# Mutating an antibody Fv against a cyanobacterial anti-sigma factor antagonist

The site on this anti-sigma factor antagonist from Cyanophyceae poses a mixed chemical problem: exposed hydrophobic side chains lie beside charged and polar ones. A binder has to cover the former without leaving the latter short of partners. All structures here are models, and every effect on binding is computed rather than measured.

Target sequence: MIKVIELSGILDGTQVDAFHQQIGEALETGASVILVDLEKVTFMDSSGLGALASAHKKVRAAGKRLSFCSIGEQVKILFELTSMDQVFEVFPNREAFDQTVLSGAVS

Starting Fv: VH: EVQLVESGGGLVQPGGSLRLSCAASGFTFSNHVMSWVRQAPGKGLEWVANINPRGRSKYYLDSLKGRFTISRDNAKNSLYLQMNSLRAEDTAVYYCARLGAWEDITFDPWGQGTLVTVSS VL: DIQMTQSPSSLSASVGDRVTITCRASQGISSALAWYQQKPGKAPKLLLYAASNLQSGVPSRFSGSGSGTDFTLTISSLQPEDFATYYCQQSFGLPWTFGQGTKVEIK

Folding the sequences together gives this model.
């Protein structure tokens, strides 16, 4: 089962609790893959990045897959600056994620 | 001590080319996003380009795309800027800078700069 | 592109004065703003990041405030070494842009 979480605007400390709740609910409902869609996120600070890293740890500890897609330029540079681009699985867009998951190319 | 030392500036005619170099020391160069920022004489600061730690992601001021190429050699701890088809408006001091100490995208530290003069 | 407008373009002040420099963004940039000091013939030096955070080694007489579009740099008691040009820089979106600068001169 695939759960998509769409975030928007400025990803900062004010969105952390809501985001963690969405991750927890996706795991409780039996999601095996969670996609976080960042297309509408224009800016992310350190609190937002910390929330993504915590979610990555939590989903991985549950034996599940967490992926991201559609990151903007500011977010991409932030991932590169912190080396999260080497940790997070990031697709260029939702279509690329769907093609990978639907094709069964990655287990 | 973190150091960034630029070289390769000089006088060049319009349409000419120059390659700027920046030698880095005092930090793990291969782990950092690096940048070029320029300052025309008596003017303000203008961001030129960034390059990610692996050298695959490059970002440019739109007006410079196609003329300027940022690159790096991590084995030599060196950052480069290839500047082609130079114009008078490219006359500036060019600074090498390391991007960010935190989640913020800031420039710290800066090199001392190298002057490029484009004049006929 | 996000335009950064500083005020004033220059000012004259005496040692001990309180100096305030403003920076206005053409759109909301959250707190994604840095301040730099540049002395003649020298490279810029980072003073503050994220609008109000003091960089290590910067004297406490420097402070920053603001969020959204309007930001200020304050020097509470101007010292002889503070005569310089000051620049703001936004990190909200590419291209990273700077204000035109504010020159602080001896009265």
């Amino acid at each position: 089962m695939i759960k998509v979480i769409e975030l928007s605007g400025i990803l900062d400390g004010t969105q952390v609790d809501a985001f963690h709740q969405q991750i927890g609910e996706a795991l409780e409902t039996g999601a095996s893959v969670i996609l976080v869609d960042l297309e509408k996120v224009t800016f992310m600070d350190s609190s937002g990045l910390g929330a993504l890293a915590s979610a990555h740890k939590k989903v991985r500890a549950a034996g599940k897959r967490l992926s991201f897609c559609s990151i903007g330029e500011q977010v991409k540079i932030l991932f590169e600056l912190t080396s999260m681009d080497q940790v997070f699985e990031v697709f260029p867009n939702r279509e690329a994620f769907d093609q990978t998951v639907l094709s069964g190319a990655v287990s | 001590e973190v150091q960034l030392v630029e070289s390769g500036g000089g006088l060049v005619q319009p349409g000419g080319s120059l390659r700027l170099s920046c030698a880095a020391s005092g930090f793990t160069f291969s782990n950092h996003v690096m940048s070029w920022v320029r300052q025309a004489p008596g003017k303000g600061l203008e961001w030129v380009a960034n390059i990610n730690p692996r050298g695959r992601s490059k970002y440019y001021l739109d007006s410079l795309k196609g003329r300027f190429t940022i690159s790096r050699d991590n084995a030599k701890n060196s950052l480069y800027l290839q500047m082609n088809s130079l114009r008078a408006e490219d006359t500036a001091v060019y600074y090498c800078a390391r991007l960010g100490a935190w989640e913020d995208i800031t420039f710290d530290p800066w090199g001392q700069g190298t002057l490029v003069t484009v004049s006929s | 592109d996000i335009q950064m407008t500083q005020s004033p373009s220059s000012l004259s002040a005496s040692v001990g004065d309180r100096v305030t420099i403003t920076c206005r963004a053409s759109q909301g940039i959250s707190s994604a703003l840095a301040w730099y000091q540049q002395k003649p013939g020298k490279a810029p030096k980072l003073l503050l990041y994220a609008a109000s955070n003091l960089q290590s080694g910067v004297p406490s007489r420097f402070s920053g405030s603001g969020s959204g579009t309007d930001f200020t740099l304050t020097i509470s008691s101007l010292q002889p070494e503070d005569f310089a040009t000051y620049y703001c820089q936004q990190s909200f979106g590419l291209p990273w842009t700077f204000g035109q600068g504010t020159k602080v001169e001896i009265k």

Binder residues carry H: or L: for the heavy or light chain, and target residues have no prefix. Numbering is sequential along each chain and follows no antibody scheme.

The starting design, which is the first lead, meets the target's helical Ile77, Glu80 and Leu81 mainly through its heavy chain. Its light chain also touches Ile77 and reaches the loop residues Ile10 and Phe43. Each variant is built on the current lead and compared with it.

## 1. H:E103Y

H:E103Y in CDR-H3 is predicted to be severely damaging. The original glutamate rests against Ser46, whereas the tyrosine variant has no reliable docked position. A bulky aromatic ring may fit poorly beside this small polar residue. The starting design remains the lead.

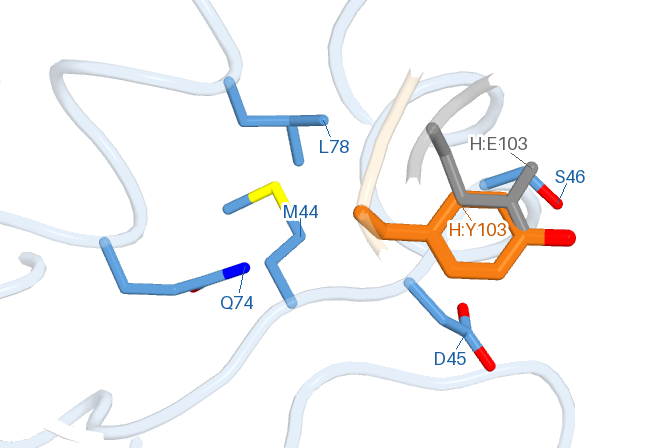
H:E103Y near Asp45, Ser46 and Gln74, with the old side chain gray, the new one orange and target residues blue. Here and below, any dashes link polar atoms that lie close in one sampled model; only those that persist from model to model count as bonds in the text.

## 2. L:W96Y

With L:W96Y in CDR-L3, computed binding goes down. The tryptophan lies against Ile77, and the model cannot place the variant with confidence. Tyrosine is still aromatic, but its smaller ring system probably covers the isoleucine less well. Tryptophan stays.

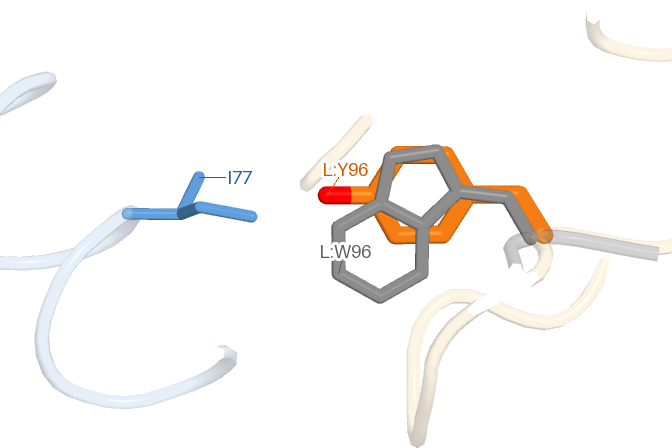
L:W96Y beside Ile77.

## 3. H:N52H and H:S57R

The CDR-H2 pair H:N52H and H:S57R is expected to reduce affinity sharply. In the lead, H:Asn52 contacts Glu80, and H:Ser57 hydrogen-bonds to Lys76 and Glu80. The variant yields no dependable complex. Two larger side chains may crowd this polar patch, although their separate effects are unknown. Neither is kept.

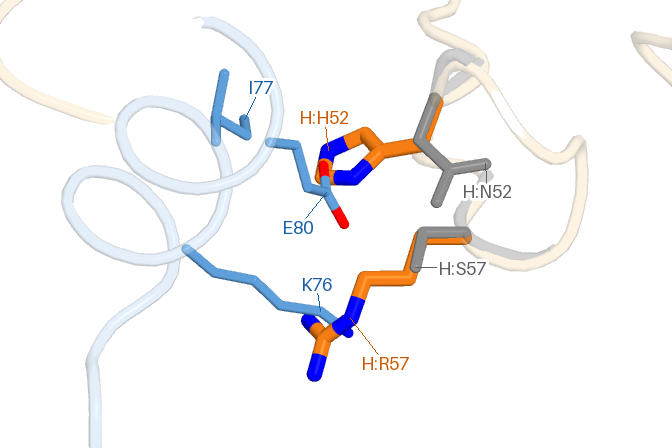
H:N52H and H:S57R laid onto the earlier pose, near Lys76, Ile77 and Glu80.

## 4. H:I105N

H:I105N in CDR-H3 is predicted to strengthen binding. The isoleucine packs against Ile77, while the asparagine only grazes Leu78 and Leu81, and the binder shifts on the target.

H:Tyr59 now reaches Leu81, H:Trp102 gains Met84, and H:Asn52 trades its packing on Glu80 for a hydrogen bond to that residue's backbone. H:Ser57 loses its bonds to Lys76 and Glu80. The benefit seems to come from this reseating more than from the asparagine's own contacts. The variant becomes the current lead.

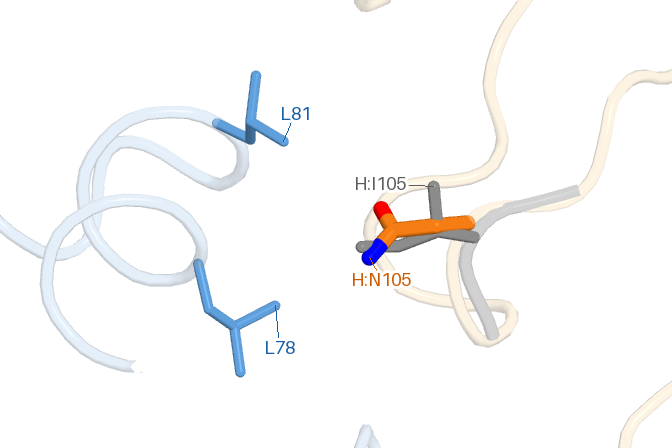
H:I105N near Leu78 and Leu81, with the old binder laid onto the new pose.

## 5. H:W102L and L:G93K

Combining H:W102L in CDR-H3 with L:G93K in CDR-L3 is expected to give a much weaker binder. H:Trp102 covers Leu49, Thr82 and Met84, whereas L:Gly93 has no persistent target contact. The variant's placement is uncertain. Lost hydrophobic coverage or a disturbed light-chain loop could be responsible, and both mutations are dropped.

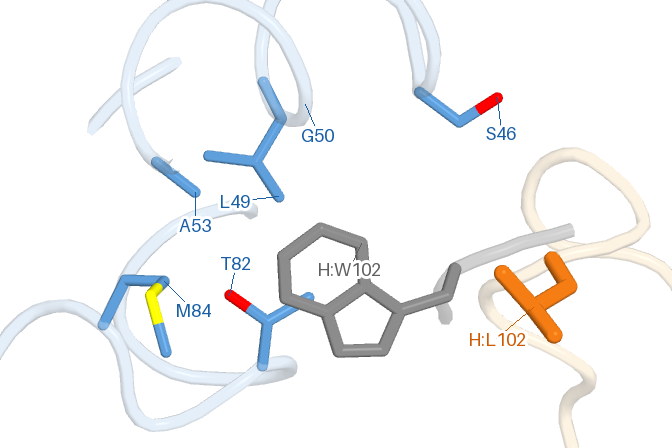
H:W102L laid onto the earlier pose, near Leu49, Thr82 and Met84.

## 6. L:F92E and L:L94S

Computed binding falls steeply with L:F92E and L:L94S together. In the lead, these CDR-L3 residues lie against Phe43 and Ile77 respectively, and no convincing pose emerges once they are replaced. Putting polar groups against two nonpolar partners is a plausible cause, but the cost cannot be divided between them. The lead stands.

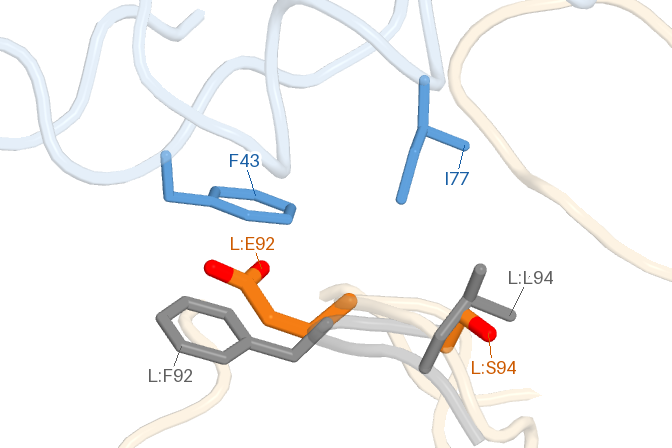
L:F92E and L:L94S laid onto the earlier pose, with Phe43 and Ile77.

## 7. H:W102L and L:S31N

Pairing H:W102L with L:S31N in CDR-L1 is predicted to weaken binding greatly. L:Ser31 makes no lasting contact with the target, and the variant does not dock reliably. Suspicion falls on the loss of H:Trp102, which is shared with variant 5, though neither pair isolates it. The pair is discarded.

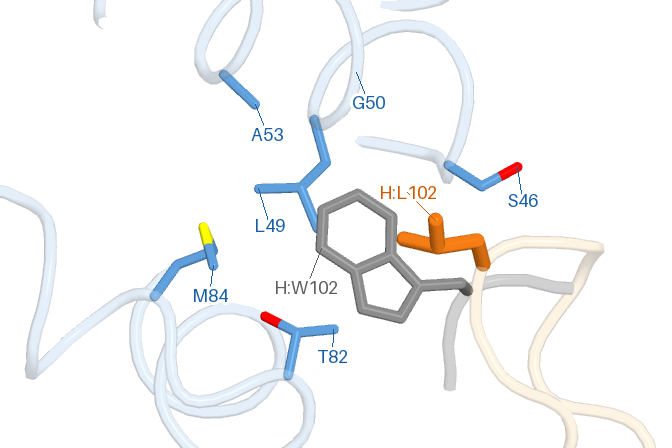
H:W102L on the earlier pose, facing Leu49, Gly50, Ala53 and Met84.

## 8. H:W102L

On its own, H:W102L is predicted to be highly damaging. The model again finds no trustworthy pose, so this mutation is enough to account for variants 5 and 7. Leucine is hydrophobic, but it probably cannot span Leu49, Thr82 and Met84 as the broad, flat indole does. Tryptophan is retained.

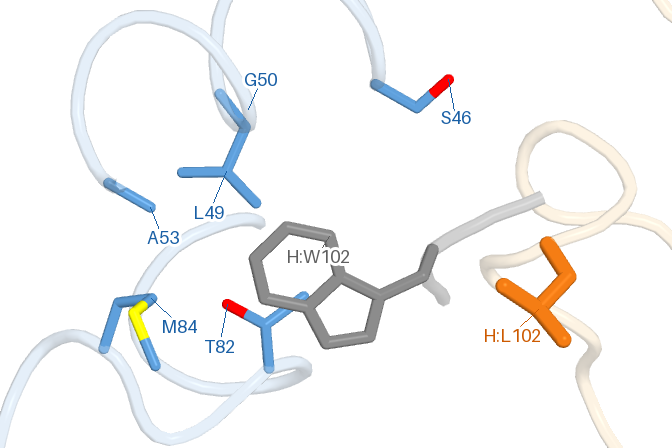
H:W102L alone, overlaid on the earlier pose near Ser46, Leu49, Thr82 and Met84.

## 9. H:Y59K

H:Y59K in CDR-H2 is expected to make a far weaker binder. The tyrosine packs against Ile77 and Leu81 while hydrogen-bonding to Glu80, and without it the complex is poorly defined. Lysine could in principle pair with Glu80, but its flexible chain is probably a poor substitute for the ring. The lead is unchanged.

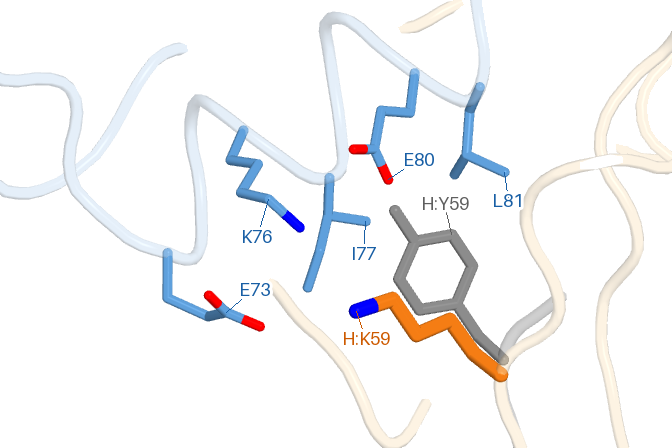
H:Y59K laid onto the earlier pose, near Ile77, Glu80 and Leu81.

## 10. H:W102E

With H:W102E, computed binding drops markedly, and no credible docking remains. Glutamate removes the indole and offers a charge to the largely nonpolar patch of Leu49, Thr82 and Met84. Since leucine also fares badly, the position appears to need size and shape as well as hydrophobicity. The mutation is rejected.

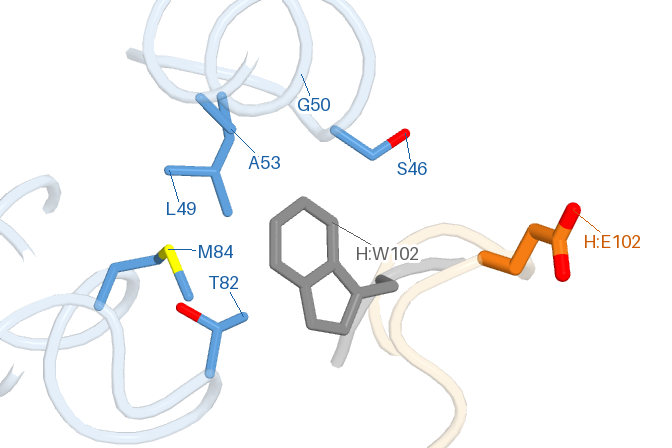
H:W102E laid onto the earlier pose, near Leu49, Thr82 and Met84.

## 11. H:S57K

H:S57K is predicted to be tolerated, leaving binding about the same. The serine only brushes Glu80, whereas lysine packs against it and forms a salt bridge. Meanwhile, H:Asn52 loses its bond to the Glu80 backbone. That exchange, together with the cost of stripping water from charged groups, may explain the lack of net gain. The lead keeps serine.

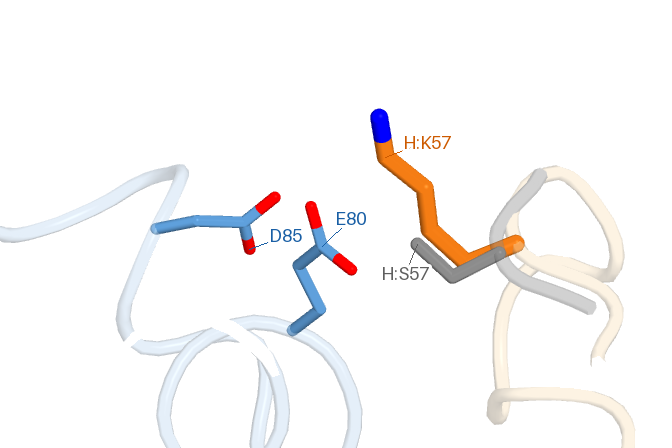
H:S57K with Glu80 and Asp85.

## 12. H:R54Q and H:A101P

Together, H:R54Q in CDR-H2 and H:A101P in CDR-H3 are expected to enhance affinity. The arginine packs against and hydrogen-bonds to Gln86, while the glutamine bonds to Ser83 instead. Proline keeps the alanine's contact with Leu81, adds Thr82 and may stiffen the loop. Either change could supply the gain, and both enter the current lead.

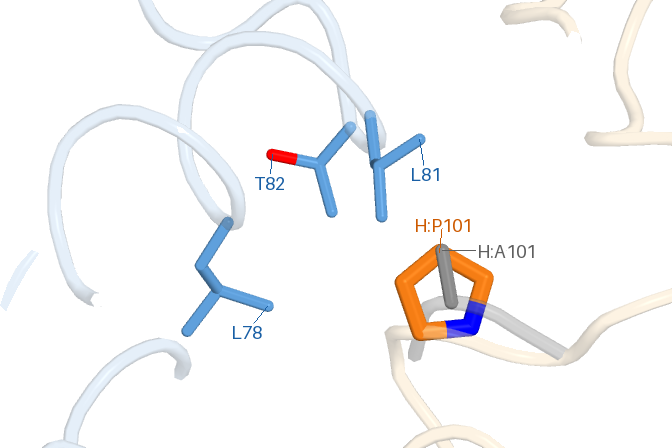
H:A101P beside Leu78, Leu81 and Thr82.

## 13. H:P101D

H:P101D is predicted to weaken binding substantially. The proline sits against Leu81 and Thr82, and the aspartate variant cannot be placed with any certainty. Alanine and proline both fit here, which suggests that the position suits a compact nonpolar residue and penalizes a carboxylate. Proline stays.

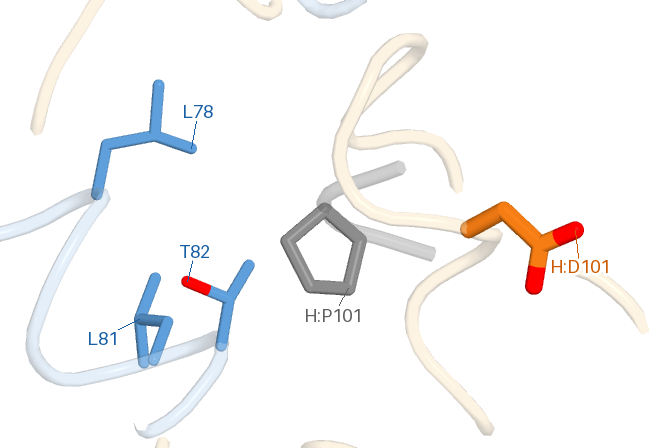
H:P101D laid onto the earlier pose, near Leu78, Leu81 and Thr82.

## 14. H:N52Q

H:N52Q is expected to reduce affinity heavily. The asparagine hydrogen-bonds to the Glu80 backbone, and the variant has no well-defined binding mode. Variant 11 loses that bond without a net penalty, so crowding by the extra methylene is the likelier cause. This would also fit the larger histidine in variant 3. Asparagine is kept.

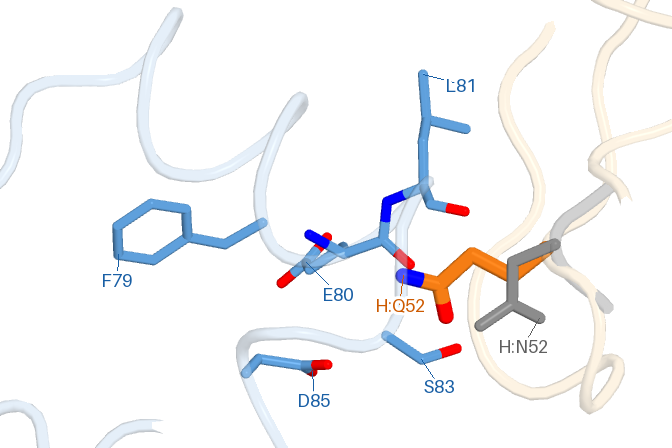
H:N52Q laid onto the earlier pose, near Phe79, Glu80 and Leu81.

## 15. H:K58T and L:S31R

Computed binding goes up with H:K58T in CDR-H2 and L:S31R in CDR-L1. Neither position touches the target consistently before or after, and H:Arg56 loses its packing against Gln86. The contacts do not explain the gain, and neither mutation can be credited alone. Both are carried forward in the current lead.

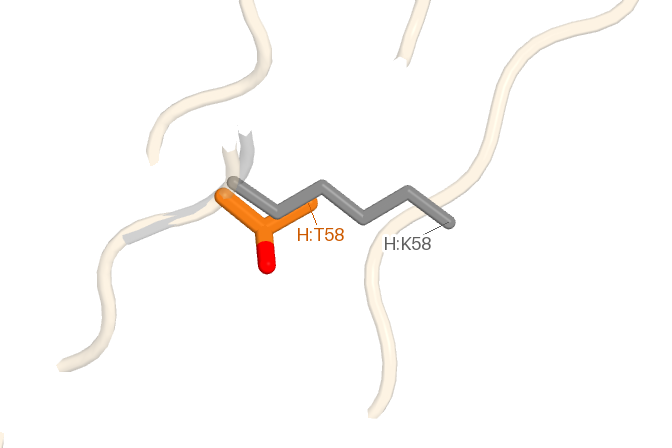
H:K58T, with no target residue close enough to be drawn.

## 16. H:R56Y and L:F92I

The combination of H:R56Y in CDR-H2 and L:F92I is predicted to be very damaging. In the lead, H:Arg56 only skims Gln86, while L:Phe92 rests on Phe43. The variant gives no reliable complex. Loss of the aromatic pairing would fit variant 6 too, but both variants contain a second mutation. The lead stays as it is.

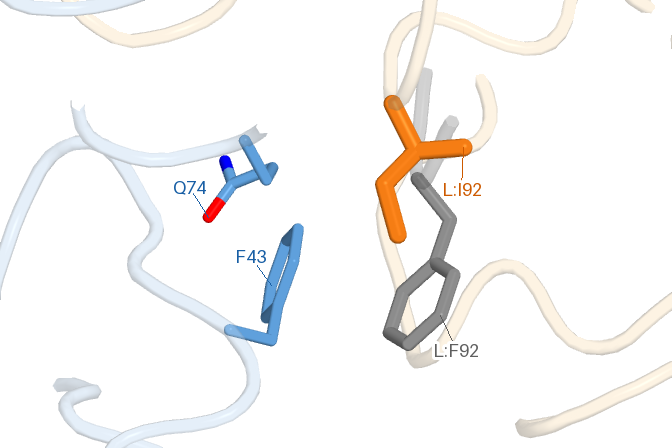
L:F92I near Phe43 and Gln74.

## 17. H:V33P

The H:V33P variant, altered in CDR-H1, is expected to be a much stronger binder. Proline packs against Leu81 just as valine does, and the contact changes lie elsewhere. H:Pro53 joins the packing around Leu81, H:Gln54 reaches Gln86, and H:Ser57 regains a hydrogen bond to Glu80. H:Asn52 loses its bond to the Glu80 backbone, and L:Leu94 leaves Ile77.

Proline's constrained ring may help the neighboring CDR-H2 settle more closely around Leu81. This variant becomes the current lead.

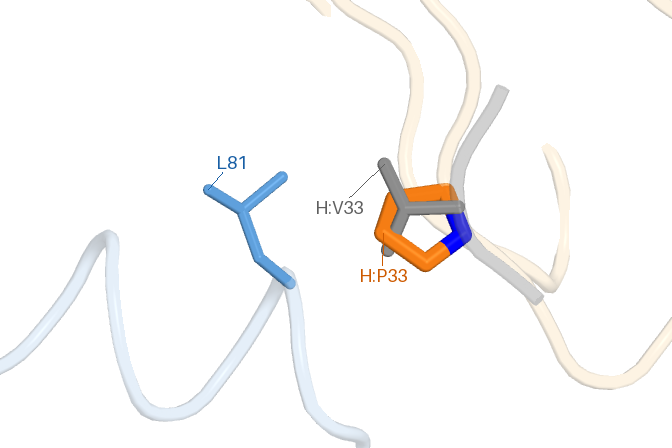
H:V33P against Leu81.

## 18. L:S30T

L:S30T in CDR-L1 is predicted to be tolerated, with essentially no change in binding. Serine lies at the fringe of Ile10 and Asp12, while threonine packs against Ile10. The added methyl group probably buries too little surface to matter, and the mutation is not adopted.

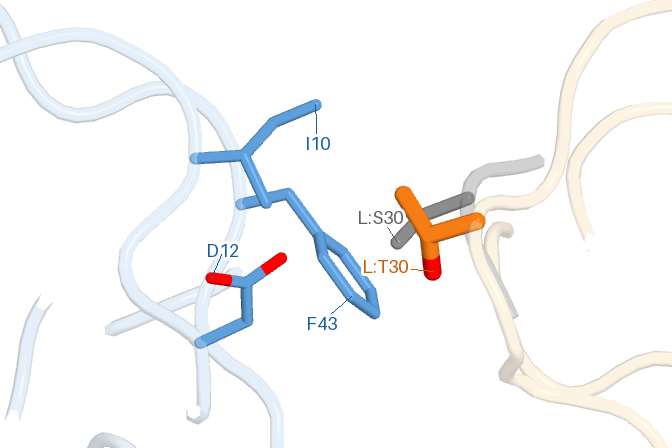
L:S30T near Ile10, Asp12 and Phe43.

## Final design

The best design overall is variant 17, which carries H:V33P, H:R54Q, H:K58T, H:A101P, H:I105N and L:S31R. Its interface is modeled with confidence, and it is expected to be a far stronger binder than the starting Fv.

Final Fv: VH: EVQLVESGGGLVQPGGSLRLSCAASGFTFSNHPMSWVRQAPGKGLEWVANINPQGRSTYYLDSLKGRFTISRDNAKNSLYLQMNSLRAEDTAVYYCARLGPWEDNTFDPWGQGTLVTVSS VL: DIQMTQSPSSLSASVGDRVTITCRASQGISRALAWYQQKPGKAPKLLLYAASNLQSGVPSRFSGSGSGTDFTLTISSLQPEDFATYYCQQSFGLPWTFGQGTKVEIK

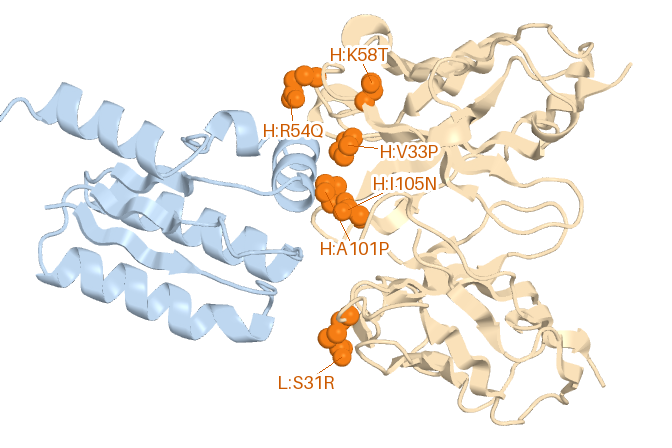
The final complex, with the target pale blue, the binder pale orange and side chains that differ from the start as orange spheres.

## What the predictions favor

The predictions favor a close nonpolar enclosure of Leu81, formed by H:Pro33, H:Pro53, H:Tyr59, H:Leu99 and H:Pro101. Compact residues suit H:33 and H:101. Large aromatics are preferred at H:102, where tryptophan spans Leu49, Thr82 and Met84, and at H:59, where tyrosine covers Ile77 and bonds to Glu80. Tryptophan is also preferred to tyrosine at L:96. L:Ala32 and L:Phe92 cover Phe43, although the need for phenylalanine is not tested in isolation.

Around this core, modest polar side chains supply hydrogen bonds: H:Ser57 to Glu80, H:Gln54 to Ser83, and H:Asp104 to Ser46, despite the like charge of nearby Asp45. The H:Trp102 backbone also bonds to Ser46. At H:105, asparagine is favored over isoleucine, apparently for the pose it allows.

The models argue against shrinking the key aromatics, placing charges at H:59, H:101 or H:102, and adding bulk at H:52 or H:103. An extra salt bridge or peripheral contact does not by itself ensure better predicted binding.